Q: The target is a transposase IS200-like domain-containing protein from Chloroflexota.

Target sequence: MARRNISFLPNQYYHVYNRGANRADIFRNDKDYVFLLKQVKEHLEEYAITVIAYCLMSNHYHFLLRQNAEAKINDFMQKVFFIYSSSFNTIHNRSGTLFEGPFRAIWVDKTEYALHVCRYIHRNPLEAKMVIRPEQWHYSNYQEFIGMRNGTLVDRDFVNQHFASPKAYEDFVMNYVPPEKTQKVLRHYLFLD

Starting nanobody: EVQLVESGGGLVQAGGSLRLSCAASGFTLSDYDVDWYRQAPGKQRVVVASILSDGTILYSNSVKGRFTISRDNAKNTVYLQMNSLKPEDTAVYYCAAILYGRGRLGIRYWGQGTQVTVSS

A: Every structure and outcome here reflects a computed prediction of the interface, not a laboratory measurement.

Q: What happens with Gly103Ser in the binder's CDR3, where glycine grazes target Asn150?

A: The variant underperforms in silico, so the starting design remains the baseline. No reliable binding arrangement emerges, perhaps because the loop needs a backbone shape that glycine adopts more easily.

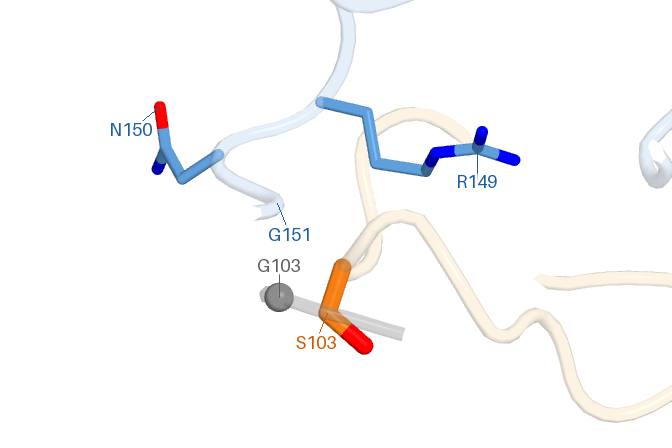
Gly103Ser near target Arg149, Asn150 and Gly151, with the old side chain in gray, the new in orange and target residues in blue. These views use one predicted model apiece and draw its polar contacts as dashes; the discussion ignores those that don't recur across predictions.

Q: How about Gly106Ala with Arg108Glu, both in CDR3? Gly106 has no consistent partner, while Arg108 forms a salt bridge with target Asp30, rests against target His138 and hydrogen-bonds to target Tyr139.

A: The pair brings a large predicted gain and becomes the baseline. Ala106 lies against target Met148, and their backbones share a hydrogen bond. Glu108 hydrogen-bonds to target His138, and binder Gln44 gains a hydrogen bond to target Tyr33. Alanine may steady the loop while glutamate suits the histidine, but neither swap can be credited alone.

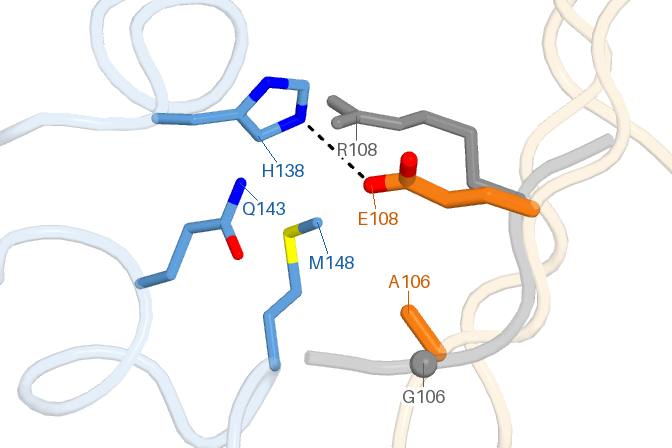
Gly106Ala and Arg108Glu with target His138, Gln143 and Met148.

Q: What if Glu108Gln replaces that hydrogen-bonding partner of target His138?

A: Predicted affinity is lower, so glutamate stays. Glutamine only brushes the histidine, without the hydrogen bond. The side chains are similar in size, which suggests that the charged carboxylate is the better acceptor here.

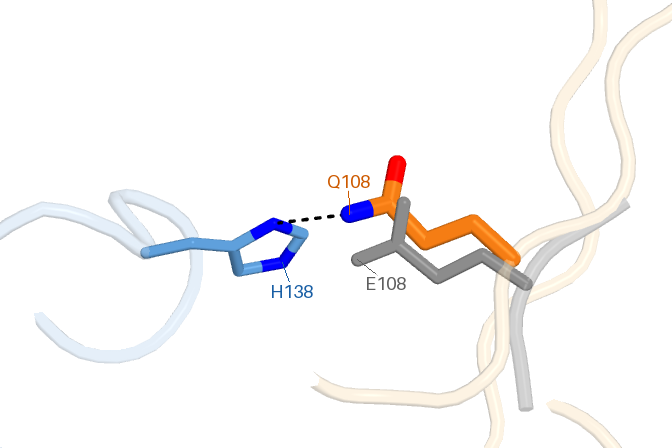
Glu108Gln beside target His138.

Q: In CDR1, Asp35 hydrogen-bonds to target Gln136. How does Asp35His fare?

A: It is strongly disfavored by the calculation and is dropped. The binder cannot be placed with confidence. A bulkier ring plausibly fails to reproduce the short aspartate's bonding geometry.

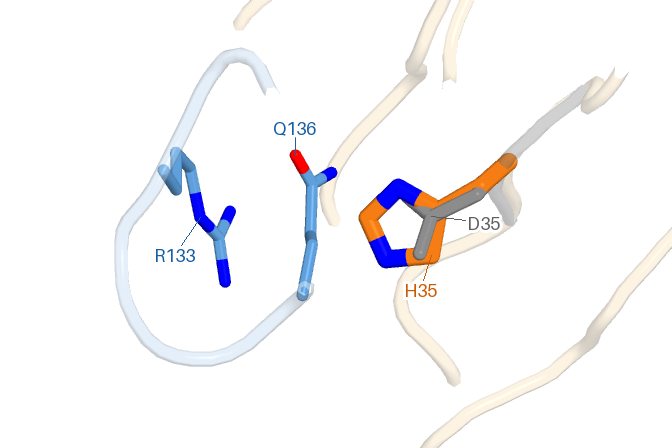
Asp35His with target Arg133 and Gln136.

Q: And Leu105Phe, where the CDR3 leucine leans on target Arg149 and Asn150?

A: That is a predicted loss, so leucine is kept. Phenylalanine still meets Arg149 but loses Asn150, possibly because a flat ring follows this target loop less closely than a branched chain.

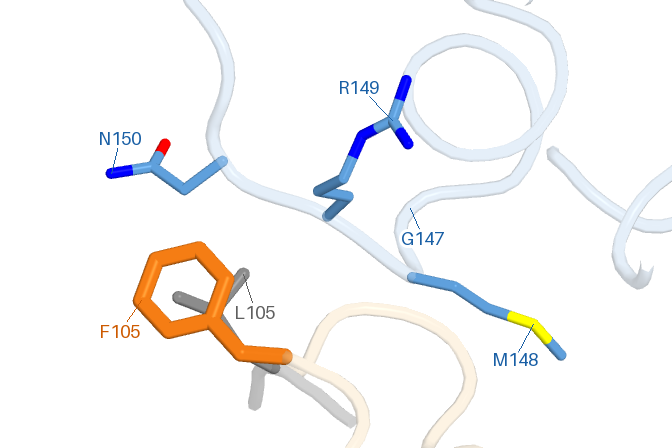
Leu105Phe along target Gly147, Met148, Arg149 and Asn150.

Q: Asp33 in CDR1 forms a salt bridge with target Arg133, and Ser50 in CDR2 hydrogen-bonds to target Gln136. What do Asp33Arg and Ser50Tyr do together?

A: They cause a large predicted loss, and the baseline holds. There is no dependable structure to inspect. Arginine could repel target Arg133, and tyrosine could crowd Gln136, but their effects cannot be separated.

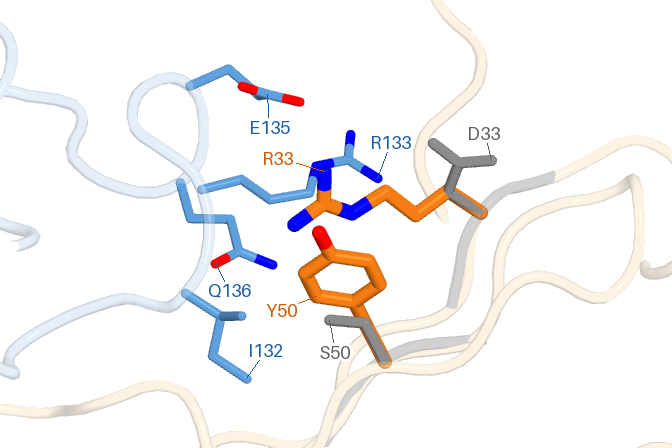
Asp33Arg and Ser50Tyr near target Ile132, Arg133, Glu135 and Gln136.

Q: What about Leu52Glu with Leu58Ile in CDR2? Leu52 touches target Arg133, and Leu58 sits against target Ile132 and Arg133.

A: Predicted affinity is much lower, and both leucines stay. The complex becomes uncertain. Although glutamate could pair with arginine, this patch may prefer nonpolar contact along the arginine's stem, or isoleucine's different branching may fit poorly.

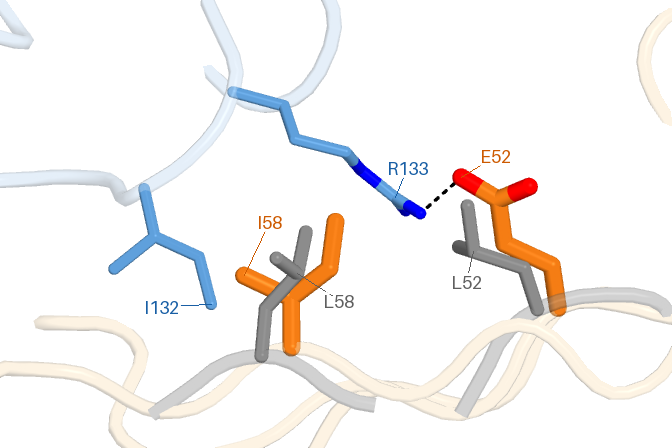
Leu52Glu and Leu58Ile with target Ile132 and Arg133.

Q: Asp33Glu and Asp35Gly change the CDR1 partners of target Arg133 and Gln136. How does that compare?

A: The variant underperforms in silico by a wide margin and is set aside. It has no trustworthy placement. Glutamate keeps the charge but may overreach the salt bridge, while glycine has no side chain to offer Gln136. Either could be responsible.

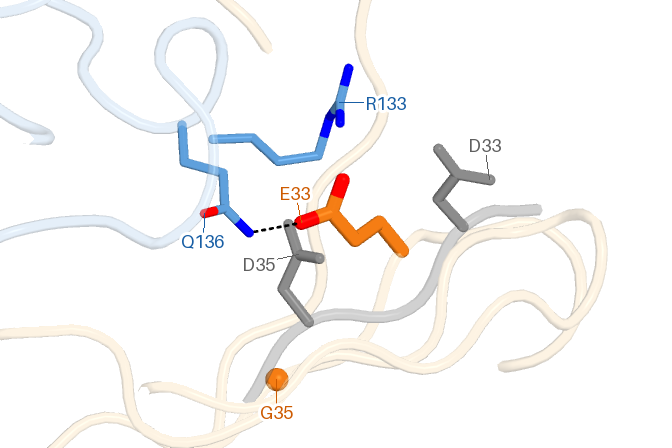
Asp33Glu and Asp35Gly near target Arg133 and Gln136.

Q: Back at the CDR3 leucine against target Arg149 and Asn150, what does Leu105Met do?

A: It is disfavored by the calculation, so Leu105 remains. Methionine merely skims target Met148 and Asn150. Taken with the phenylalanine variant, this suggests that leucine's shape matters beyond its being hydrophobic.

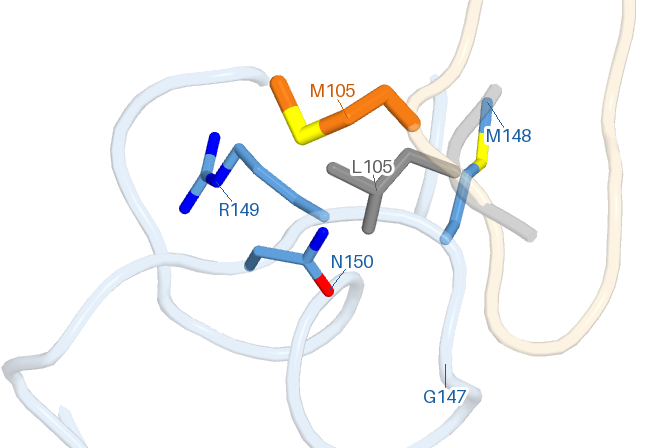
Leu105Met along target Gly147, Met148, Arg149 and Asn150.

Q: Tyr100 in CDR3 rests on target Met148. What follows from Tyr100Phe?

A: This variant outperforms the baseline in silico and replaces it. Phenylalanine contacts target Gly147 as well as Met148. Removing the hydroxyl may let the ring settle closer without burying a polar group.

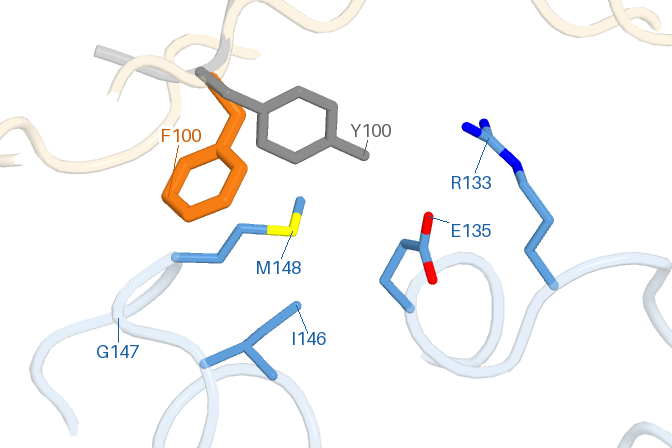
Tyr100Phe with target residues including Ile146, Gly147 and Met148.

Q: Suppose Asp33Ser and Asp35Glu replace the binder aspartates that engage target Arg133 and Gln136?

A: The predicted loss is large, and neither swap is kept. No convincing complex appears. Serine gives up the charge facing Arg133, and glutamate may be too long for Gln136, though the blame cannot be divided.

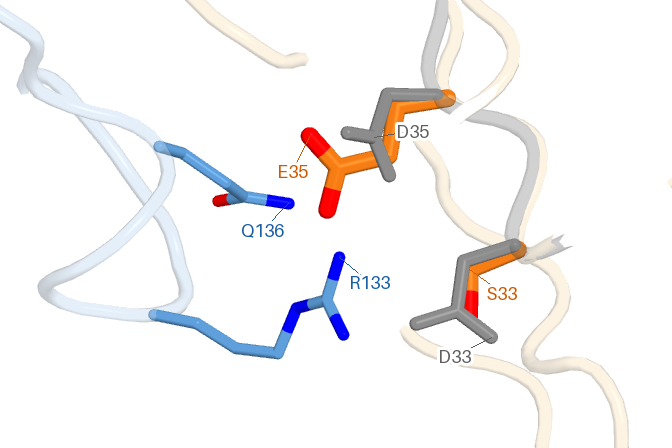
Asp33Ser and Asp35Glu beside target Arg133 and Gln136.

Q: Neither Ile57 in CDR2 nor Ile107 in CDR3 consistently touches the target. What comes of Ile57Thr with Ile107Lys?

A: Predicted affinity is higher, and both enter the baseline. Neither new residue makes lasting contact. Binder Gln44 now meets target Trp137, giving up target Ser58 and a hydrogen bond to the backbone of target Phe27. These contacts do not clearly explain the gain.

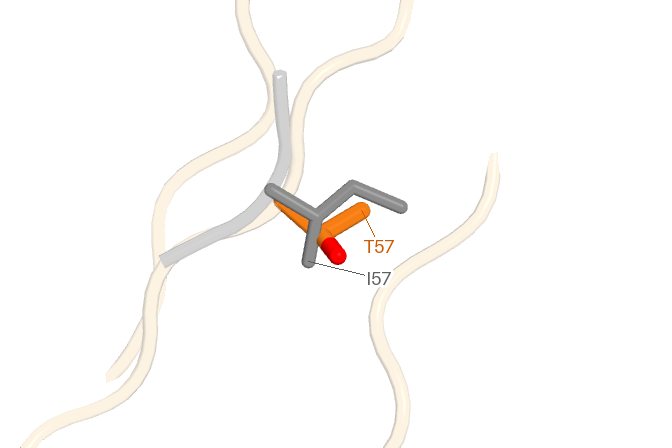
Ile57Thr, with no target residue near enough to draw.

Q: How does Leu58Val fare, given that this CDR2 leucine spans target Ile132 and Arg133?

A: The calculation strongly disfavors it, so leucine stays. Valine retains Ile132 but loses Arg133, probably because it is too short to cover both.

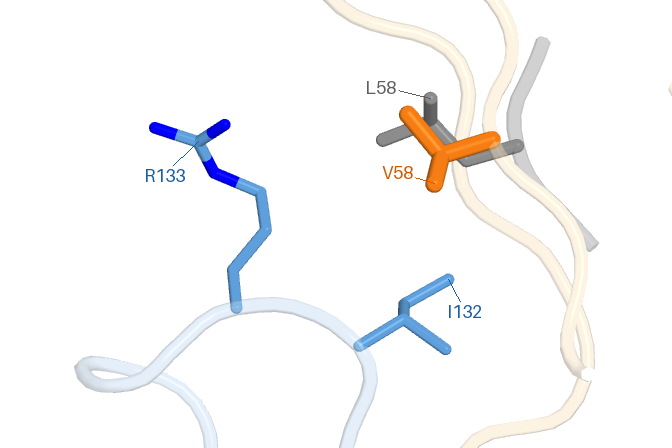
Leu58Val with target Ile132 and Arg133.

Q: And Phe100Met, replacing the CDR3 ring against target Gly147 and Met148?

A: Predicted affinity is far lower, and phenylalanine is retained. Methionine keeps only Met148. Binder Arg102 gains a salt bridge to target Glu170, while binder Arg45 loses its bridge to target Asp30. A flat, nonpolar ring seems to fit here better than either a flexible chain or tyrosine.

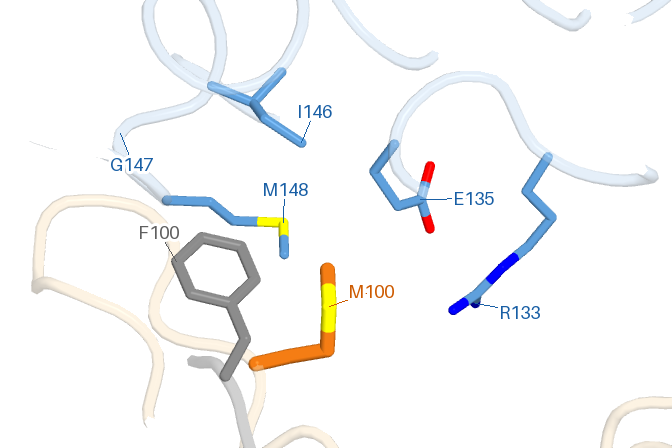
Phe100Met with target residues including Ile146, Gly147 and Met148.

Q: What does Ser50Trp do at the CDR2 serine that hydrogen-bonds to target Gln136?

A: It underperforms heavily in silico and is discarded. The binder's position is left unresolved. Crowding is a likely cause, consistent with the earlier variant containing tyrosine here.

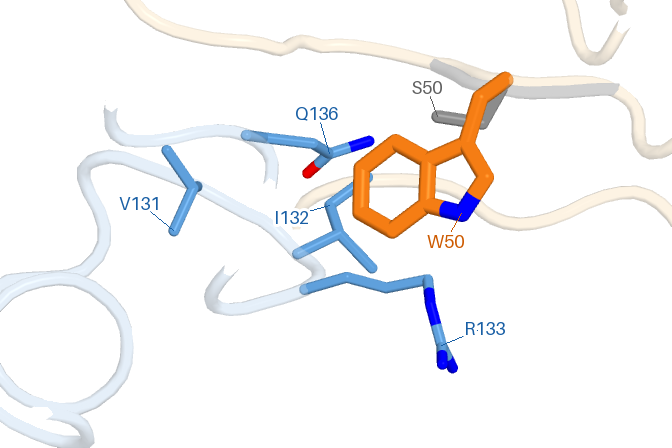
Ser50Trp near target Val131, Ile132, Arg133 and Gln136.

Q: Tyr59 in CDR2 grazes target Ile132, and Arg104 in CDR3 grazes target Gly147. What about Tyr59His with Arg104Gln?

A: Together they give a predicted loss, leaving the baseline unchanged. His59 still brushes target Ile132, and Gln104 skims target Gly147 and Met148. Binder Gln44 leaves target Trp137 and returns to target Ser58 and the Phe27 backbone. That reverses the earlier shift, but the contacts establish no clear cause.

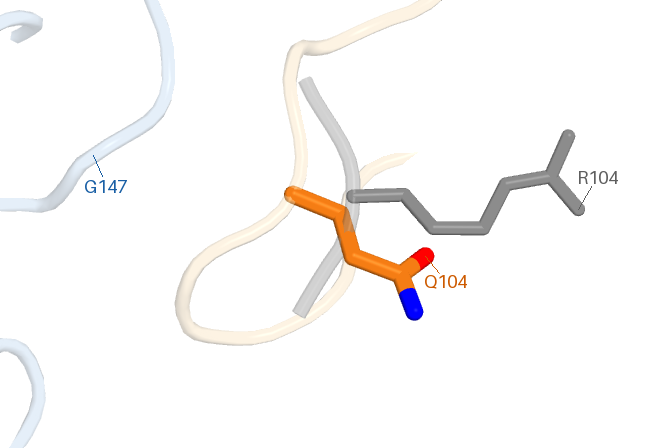
Arg104Gln beside target Gly147.

Q: Which design comes out best overall?

A: The one carrying Ile57Thr, Tyr100Phe, Gly106Ala, Ile107Lys and Arg108Glu. Its predicted affinity is far higher than the starting design's, and its interface is modelled with confidence. Positions are counted sequentially along the chain, not by an antibody numbering scheme.

Final nanobody: EVQLVESGGGLVQAGGSLRLSCAASGFTLSDYDVDWYRQAPGKQRVVVASILSDGTTLYSNSVKGRFTISRDNAKNTVYLQMNSLKPEDTAVYYCAAILFGRGRLAKEYWGQGTQVTVSS

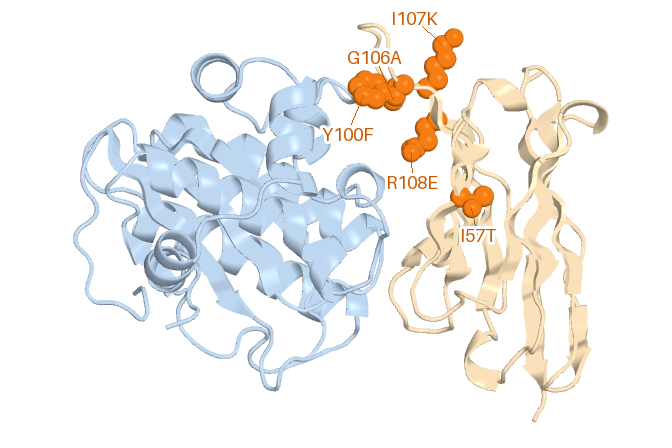
The whole final complex, with the target pale blue, the binder pale orange and side chains that differ from the start as orange spheres.

Q: What does this target want from a binder?

A: The predictions favor short polar side chains facing target Gln136, supplied by binder Asp35 and Ser50, and a leucine at binder position 58 to span target Ile132 and Arg133. Binder Asp33 and Leu52 may also matter, but they change only alongside other swaps.

In CDR3, the predictions favor Phe100's nonpolar ring and Leu105's branched chain along the target's Gly147 to Asn150 loop, Ala106 pairing its backbone with target Met148, and an acidic Glu108 for target His138.

The framework contributes too, though no swap tests it. Binder Tyr37 hydrogen-bonds to the backbone of target Gln136, Gln44 engages target Tyr33 and Trp137, Arg45 pairs with target Asp30, and Val46 and Val47 lie along target Met130 to Ile132.

The predictions argue against bulk at binder positions 35 and 50, shortening Leu58, methionine at 100 or 105, phenylalanine at 105, serine in place of Gly103, and neutralizing Glu108.